Target, a Mut7-C RNAse domain-containing protein from Hydrogenimonas: MNIEIKFVCDVHLARVAKYLRMLGFDTYYRNDISDDEIVARCRFGRIGVTCDRRLHERAPGSIVLLRCEDAVKQVKRISAIFDLARYARPFRRSLCCNRELLSIKKEECFGSIPKETYRWLNGFRQCPKCGKIYWQGTHAKRMRKKVYELLGLSEKIVDQVLKRGQSGDP

Starting design, a 72-residue minibinder: MEEFEKELFERLDKLKEKSNELLREIIEEYKNSKGGSKEAKKEFDDNLQLAYLGVQLAKQQIIKEVIDKYKQ

Predicted complex (target, then binder):
């Protein structure tokens, strides 16, 4: 079943938005987003997430109420509600621009990334909006551990999720 | 173009009304339970998952149906 899961985050949930984008989900966020805009975006299929009870009550069928706690626990809760492990494609979406990343050839990265990164690493992707280049290295290992934490699952299941993020790129 | 938007908004607004009612009922049922027993929490979490994913599927089906209708 191919369900599209898209989010819009409350102005206070910037880190939650980044984590959801890290897991591969289209997540709308701006640091000045209004409650009215959140409700409007939920009308067209986004799931709102907030700690504000009054905002939740404006559209409880589309806006999830979270506890005021750290962002990892909040994403774990979202993961439990929406079965995110089933749909996640980690590292396929830019953290800053919320755009699907495009695979690029290593040769196209020359001069745009550190020399040691170019020499030793592969699997480069680029944001089509801002041009930022992402790759799997030591930083990616820490981010993979974050994926385990965010999904709250066994290492074997998360490895399957990570393979989905790495496979079949157009 | 105005027909497309009118039908889309009407159907999505009807779904919004139904989904709000559904989620309010699920949340109220949990509030009226015995204060977070493990059984009540599991049922609540299961009902939330079914409701939220079901609403997302319904939204996507509505959008697809209306787009397909006005593509022709």
């Amino acid at each position: 079943m191919n369900i599209e899961i898209k989010f819009v985050c409350d102005v206070h949930l910037a880190r939650v938005a980044k984590y959801l984008r890290m897991l591969g989900f289209d997540t709308y966020y701006r640091n000045d987003i209004s409650d009215d805009e959140i409700v409007a975006r939920c009308r067209f299929g986004r799931i709102g997430v907030t700690c504000d009870r009054r905002l939740h009550e404006r559209a409880p069928g589309s806006i999830v109420l979270l506890r005021c706690e750290d962002a990892v626990k909040q994403v774990k809760r979202i993961s439990a509600i929406f079965d995110l492990a089933r749909y996640a494609r980690p590292f396929r979406r830019s953290l800053c621009c919320n755009r699907e990343l495009l695979s690029i050839k290593k040769e196209e990265c020359f001069g745009s990334i550190p020399k040691e990164t170019y020499r030793w690493l592969n699997g480069f992707r680029q944001c089509p909006k801002c041009g930022k280049i992402y790759w799997q290295g030591t930083h990616a290992k820490r981010m993979r551990k974050k994926v385990y934490e965010l999904l709250g699952l066994s290492e074997k299941i998360v490895d399957q999720v990570l393979k989905r993020g790495q496979s079949g790129d157009p | 173009m105005e027909e497309f938007e009118k039908e889309l908004f009407e159907r999505l607004d009807k779904l919004k009304e139904k989904s709000n009612e559904l989620l309010r009922e699920i949340i109220e049922e949990y509030k009226n339970s015995k204060g977070g027993s493990k059984e009540a929490k599991k049922e609540f979490d299961d009902n939330l998952q079914l409701a939220y994913l079901g609403v997302q599927l319904a939204k996507q089906q509505i959008i697809k149906e209306v787009i397909d209708k006005y593509k022709q």

The binder met the target with two helices. Helix 1 ran past target R43 and F44 and along the target loop from A59 to S62. Helix 2 faced the same loop and a hydrophobic patch of target I3, I47, V64, I81 and F82, with target R77 nearby. Below, target residues are always labelled as such, and all other residues belong to the binder.

Every structure and change in binding here was computed by a model, not measured. The starting sequence served as the first working design.

## Candidate 1

The substitutions were D to W at position 13 and I to M at position 63. D13 had formed a salt bridge with target R43, and I63 had grazed target F44. The candidate scored far below the working design and was dropped. It had no reliable pose, but trading a charge pair for a bulky indole was a plausible cost.

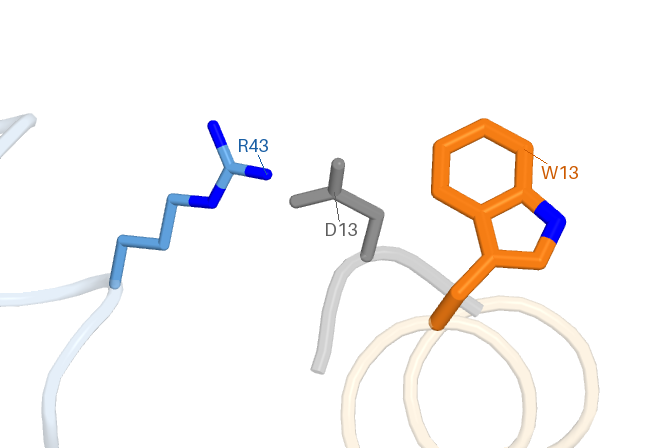
D to W at position 13 beside target R43, with the old side chain gray, the new one orange and the target residue blue. Only one of the repeated predictions is pictured each time, with dashes for its possible hydrogen bonds; the text follows the consensus of the predictions, so the two can differ.

## Candidate 2

This combined L to F at position 12, I to V at 27, Q to M at 56 and L to R at 57. L12 had rested on target F44, I27 had brushed target H56, Q56 had contacted target G45 and I47, and L57 had covered target M1 and I3. Computed binding went down sharply, and none was kept. The model could not place the binder confidently. A charge against the nonpolar partners of L57 may have contributed.

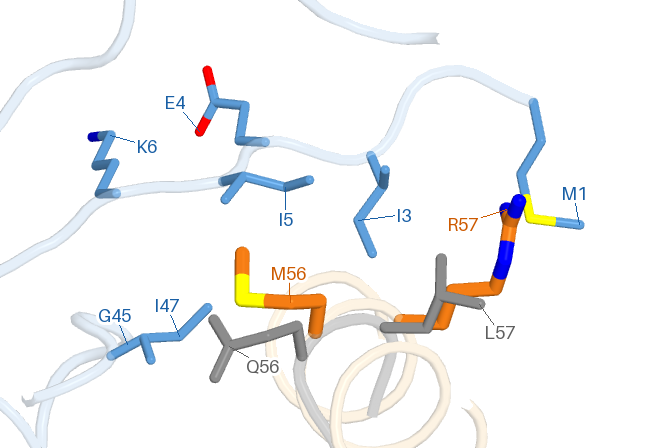
L to R at position 57 and Q to M at 56, overlaid on the earlier pose near target M1, I3, G45 and I47.

## Candidate 3

The changes were L to T at position 23, L to E at 53 and I to D at 63. L23 had lain against target P60 and G61, L53 against target I3 and F82, and I63 lightly against target F44. The predicted effect was strongly negative, so the working design stood. No dependable pose emerged. All three changes put polar groups against largely nonpolar surface, where shedding water was probably costly.

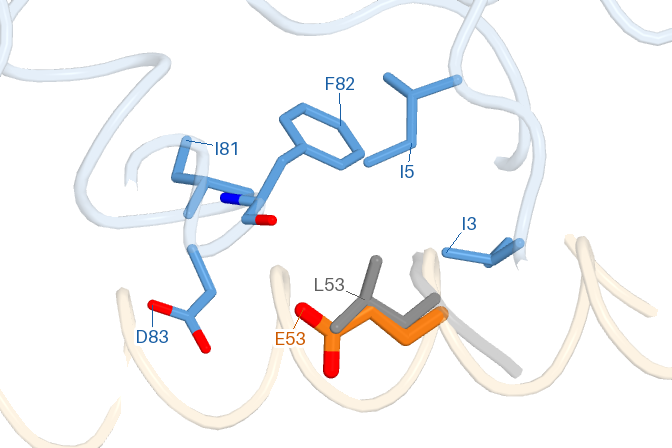
L to E at position 53, overlaid on the earlier pose near target I3, I5 and F82.

## Candidate 4

This carried F to L at position 9, S to A at 19, Q to K at 49 and Y to F at 52. F9 had touched target R43 and F44, and S19 had skimmed target G61. Q49 and Y52 had hydrogen-bonded to the target backbone at A80 and P60, respectively. The set was predicted to be very harmful and was discarded.

L9 kept the same partners, A19 settled on target G61, and K49 exchanged the backbone bond for a salt bridge with target D83. F52, lacking a hydroxyl, lost its backbone bond too, and R24 lost one to target E57. These losses may have outweighed the new charge pair.

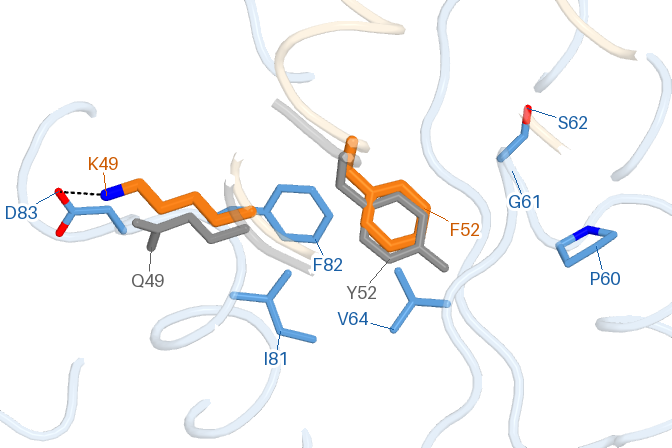
Y to F at position 52 and Q to K at 49, with target P60, G61, I81, F82 and D83.

## Candidate 5

Q to W at position 49 came with Y to W at position 52. Besides their backbone bonds, both old residues had leaned on target I81, and Y52 also on target G61, V64 and F82. The pair scored far below the working design and was set aside. The pose was uncertain, though two indoles on neighboring helical turns may have crowded the site.

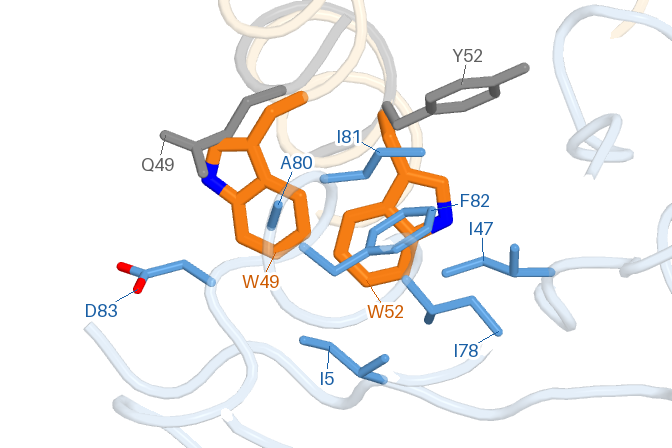
Y to W at position 52 and Q to W at 49, overlaid on the earlier pose near target I47, I81 and F82.

## Candidate 6

The substitutions were D to A at position 13, Q to M at 49, Q to V at 56 and Q to H at 60. D13 had paired with target R43, and the glutamines had bonded to the target backbone at A80, G45 and E4, respectively. Computed binding went far down, leaving the working design unchanged. No trustworthy pose was found, perhaps because so many polar contacts were disturbed together.

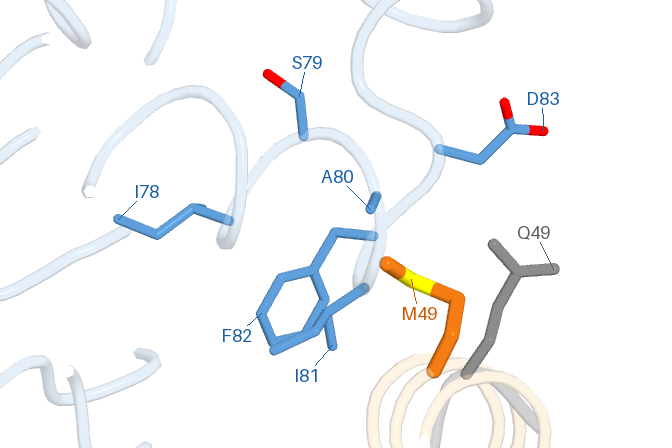
Q to M at position 49, overlaid on the earlier pose near target A80, I81 and F82.

## Candidate 7

This joined L to W at position 48, Q to V at 49 and Q to H at 56. L48 had just reached target R77 and I81, while the glutamines had held the backbone of target A80 and G45. The predicted effect was large and negative, and nothing was retained. The binder's placement was unreliable. One possible cost was V49, whose short side chain could not hydrogen-bond.

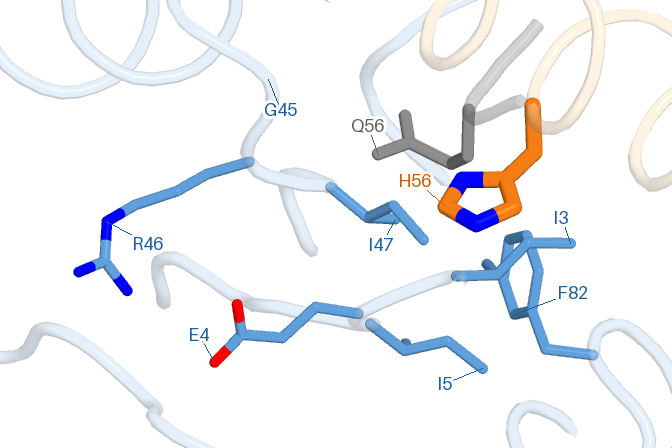
Q to H at position 56, with target I5, G45 and I47.

## Candidate 8

L to V at position 23 accompanied F to Y at position 44. L23 had sat on target P60 and G61, and binder F44 had grazed target R77. The pair was predicted to be harmless, scoring about level with the working design, and was not adopted. Both new residues kept the old contacts, suggesting that valine was large enough for this loop.

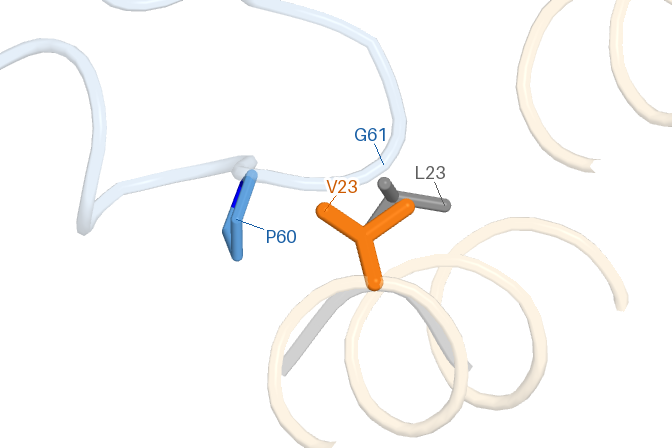
L to V at position 23, with target P60 and G61.

## Candidate 9

The changes were K to N at position 16, L to V at 23 and K to E at 41. Neither lysine had a stable target partner, and L23 had touched target P60 and G61. Computed binding went up, and this became the working design.

V23 kept the loop contacts, N16 brushed target R43 and S62, and E41 found no lasting partner. These contacts did not explain the gain. Removing positive charge may have suited a site bordered by arginines.

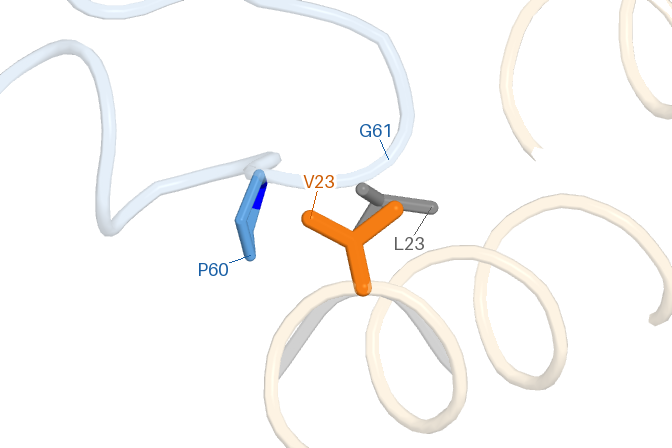
L to V at position 23 beside target P60 and G61.

## Candidate 10

Q to R at position 49 was paired with Q to M at position 56. Q49 had bonded to the backbone of target A80 and touched target I81; Q56 had done likewise with target G45 and I47. The candidate scored above the working design, and both substitutions were carried forward.

R49 hydrogen-bonded to the backbone of both target A80 and I81, and M56 lay against target I5. L48 took over packing on target I81 from Y52, which gained target I47 and S62. Arginine probably suited the exposed carbonyls near the end of that target helix, and methionine the hydrophobic patch, but their contributions could not be separated.

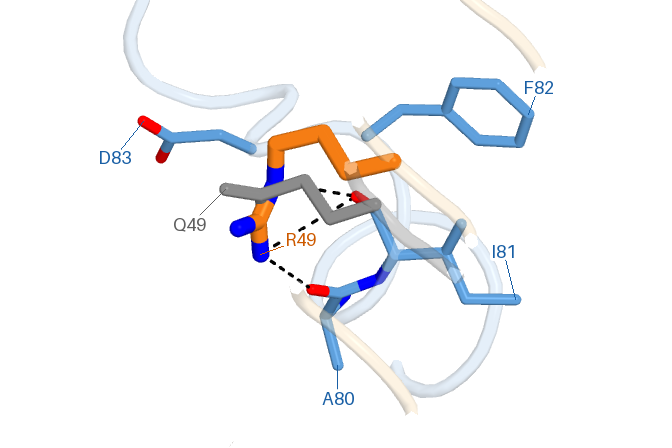
Q to R at position 49, with target A80, I81, F82 and D83.

## Candidate 11

This carried F to A at position 9, S to M at 19 and Y to L at 52. F9 had covered target R43 and F44, and S19 had skimmed target G61. Y52 had spanned the loop and hydrophobic patch, bonding to the backbone of target P60 and I63. The predicted effect was negative, and the set was dropped.

A9 only grazed target R43, M19 added no contact, and L52 lost the backbone bonds along with target I47 and V64. Removing the aromatic side chains likely left the interface less well filled.

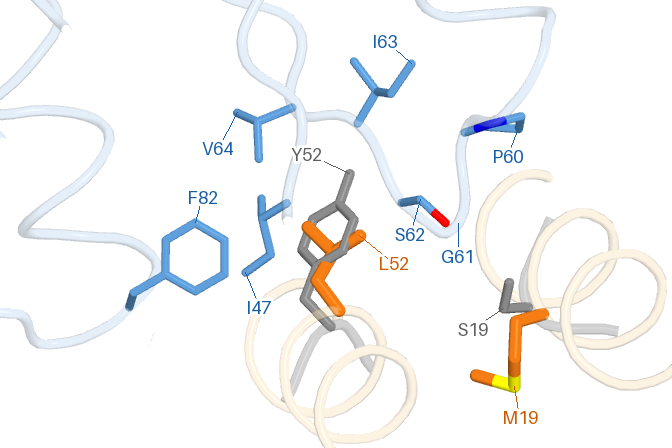
Y to L at position 52 and S to M at 19, with target P60, G61, I63, V64 and F82.

## Candidate 12

The substitutions were R to S at position 24 and R to M at position 49. R24 had made a salt bridge and a backbone bond with target E57 while resting on target P60. R49 had held target A80 and I81. Computed binding went down, so both arginines stayed. S24 scarcely reached target P60, and M49 touched target I81 without hydrogen bonds. The missing polar contacts were the likely cause.

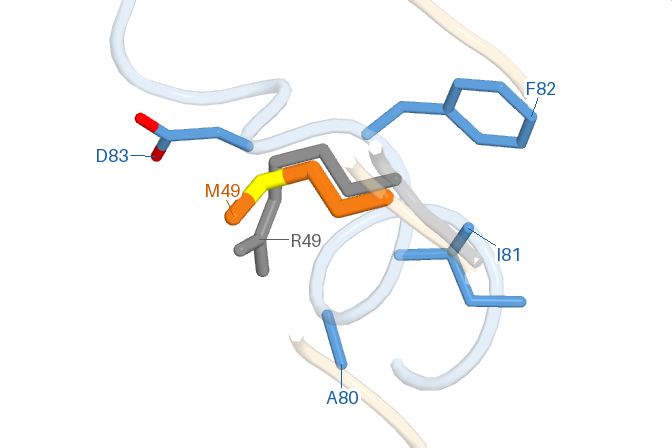
R to M at position 49, with target A80, I81, F82 and D83.

## Candidate 13

This combined L to R at position 12, R to Y at 49, Y to F at 52 and K to E at 59. L12 had touched target F44, R49 and Y52 had made their backbone bonds, and K59 had bonded to target S62 and the backbone of target C42. It scored far below the working design and was discarded. The pose was unresolved. Neither F52 nor E59 could donate a side-chain hydrogen bond, which may have mattered.

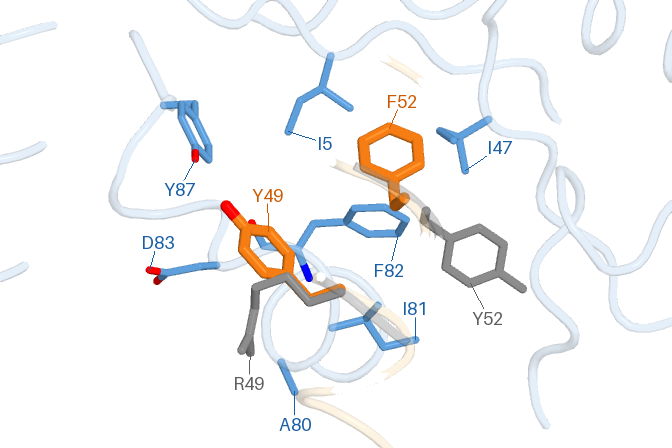
Y to F at position 52 and R to Y at 49, overlaid on the earlier pose near target A80, I81, F82 and Y87.

## Candidate 14

R to Y at position 24 came with D to W at position 45. The old residues had formed salt bridges with target E57 and R77, respectively. The pair was predicted to be strongly harmful and was not kept. Y24 rested on target P60 and W45 on target R77 and I81, while L48 lost target I81. Aromatic packing apparently did not repay the lost charge pairs.

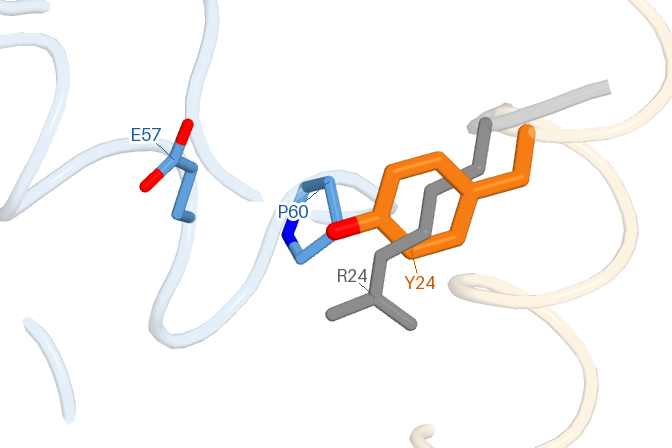
R to Y at position 24, with target E57 and P60.

## Candidate 15

The changes were N to L at position 16 and F to D at position 44. N16 had lightly touched target R43 and S62, as binder F44 had target R77. Computed binding went down steeply, and the working design stood. L16 brushed target A59 and S62, and D44 had no steady partner. L48 lost target I81, but R49, M56 and K59 gained packing, so the contacts left the large drop unexplained.

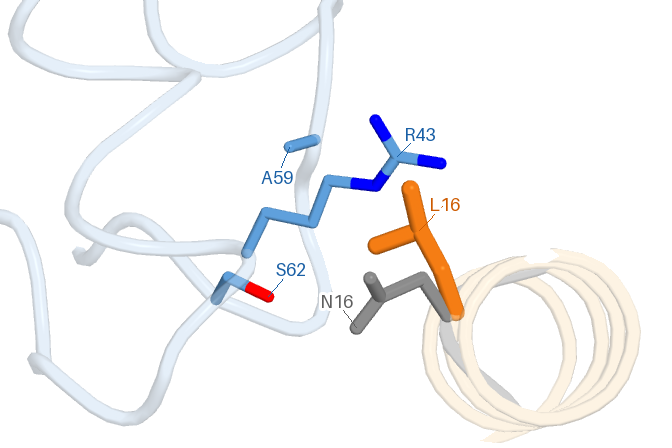
N to L at position 16, with target R43, A59 and S62.

## Candidate 16

This joined N to Y at position 16, R to M at 24 and K to H at 59. N16 had grazed target R43 and S62, R24 had engaged target E57 and P60, and K59 had contacted target C42, G45 and S62. The predicted effect was strongly negative, and none was adopted. No reliable pose resulted, possibly because two long, charged hydrogen-bond donors were gone.

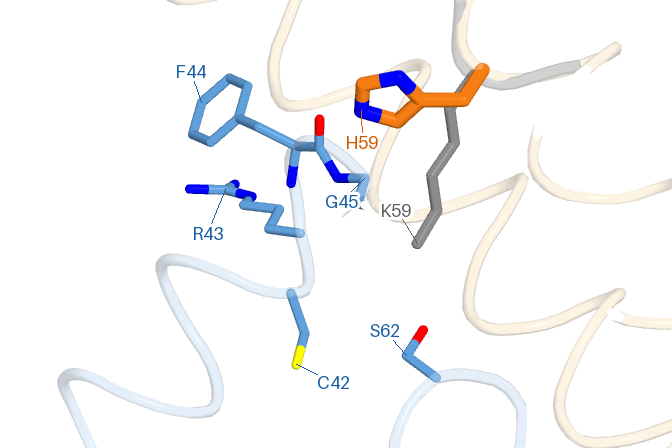
K to H at position 59, overlaid on the earlier pose near target C42, G45 and S62.

## Candidate 17

The substitutions were S to A at position 19, F to Y at 44, V to A at 55 and Q to K at 60. In the working design, S19, F44 and Q60 had only skimmed target G61, R77 and E4, respectively, and V55 had no stable partner. The set was predicted to be helpful, and all four were kept.

A19 packed against target G61 and A55 brushed it, Y44 still grazed target R77, and K60 made no lasting contact. R49 gained target F82, Y52 traded packing on target I47 for target I63, and R24 lost its backbone bond. The small alanines may have let the target loop sit closer, though neither was tested alone and A19 had also appeared in candidate 4.

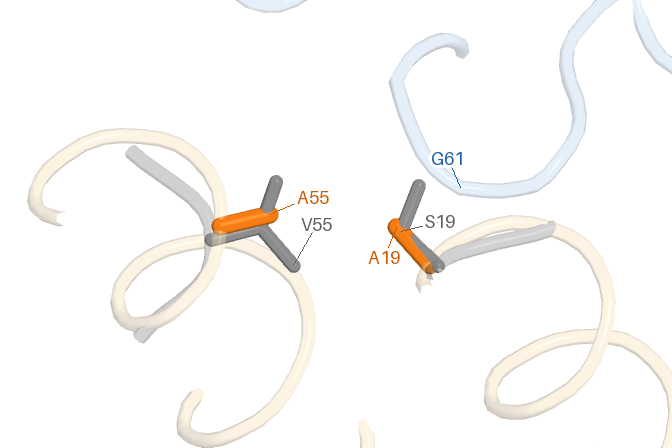
S to A at position 19 and V to A at 55, with target G61.

## The final design

Candidate 17 was the best overall, scoring far above the start with a confidently predicted interface. It carried N16, A19, V23, E41, Y44, R49, A55, M56 and K60.

Final sequence: MEEFEKELFERLDKLNEKANELVREIIEEYKNSKGGSKEAEKEYDDNLRLAYLGAMLAKKQIIKEVIDKYKQ

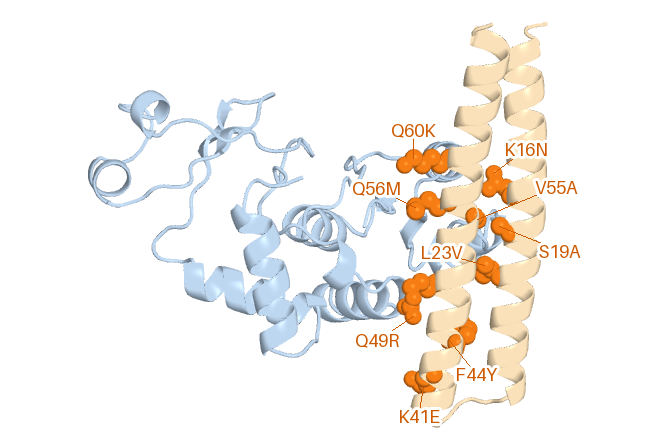
The final complex, with the target pale blue, the binder pale orange and side chains that differ from the start as orange spheres.

The predictions favored a binder that hydrogen-bonded to exposed target backbone while covering the adjacent hydrophobic patch. Because substitutions always came in groups, each position's preference remained an inference. The central residues were tyrosine at 52 for the backbone of target P60 and I63, arginine at 49 for that of target A80 and I81, and lysine at 59 for target C42 and S62.

Around them, the model favored nonpolar side chains at 48, 53 and 56 against target I81, F82 and I5, and at 9 and 12 against target F44. Small residues at 19, 23 and 55 suited the loop around target G61. Aspartates at 13 and 45 matched target R43 and R77, and arginine at 24 suited target E57 and P60. The changes to avoid, by these predictions, were charges on the hydrophobic face, tryptophans in the interface, and replacements that stripped the hydrogen bonds at 49, 52 and 59 or the flanking salt bridges.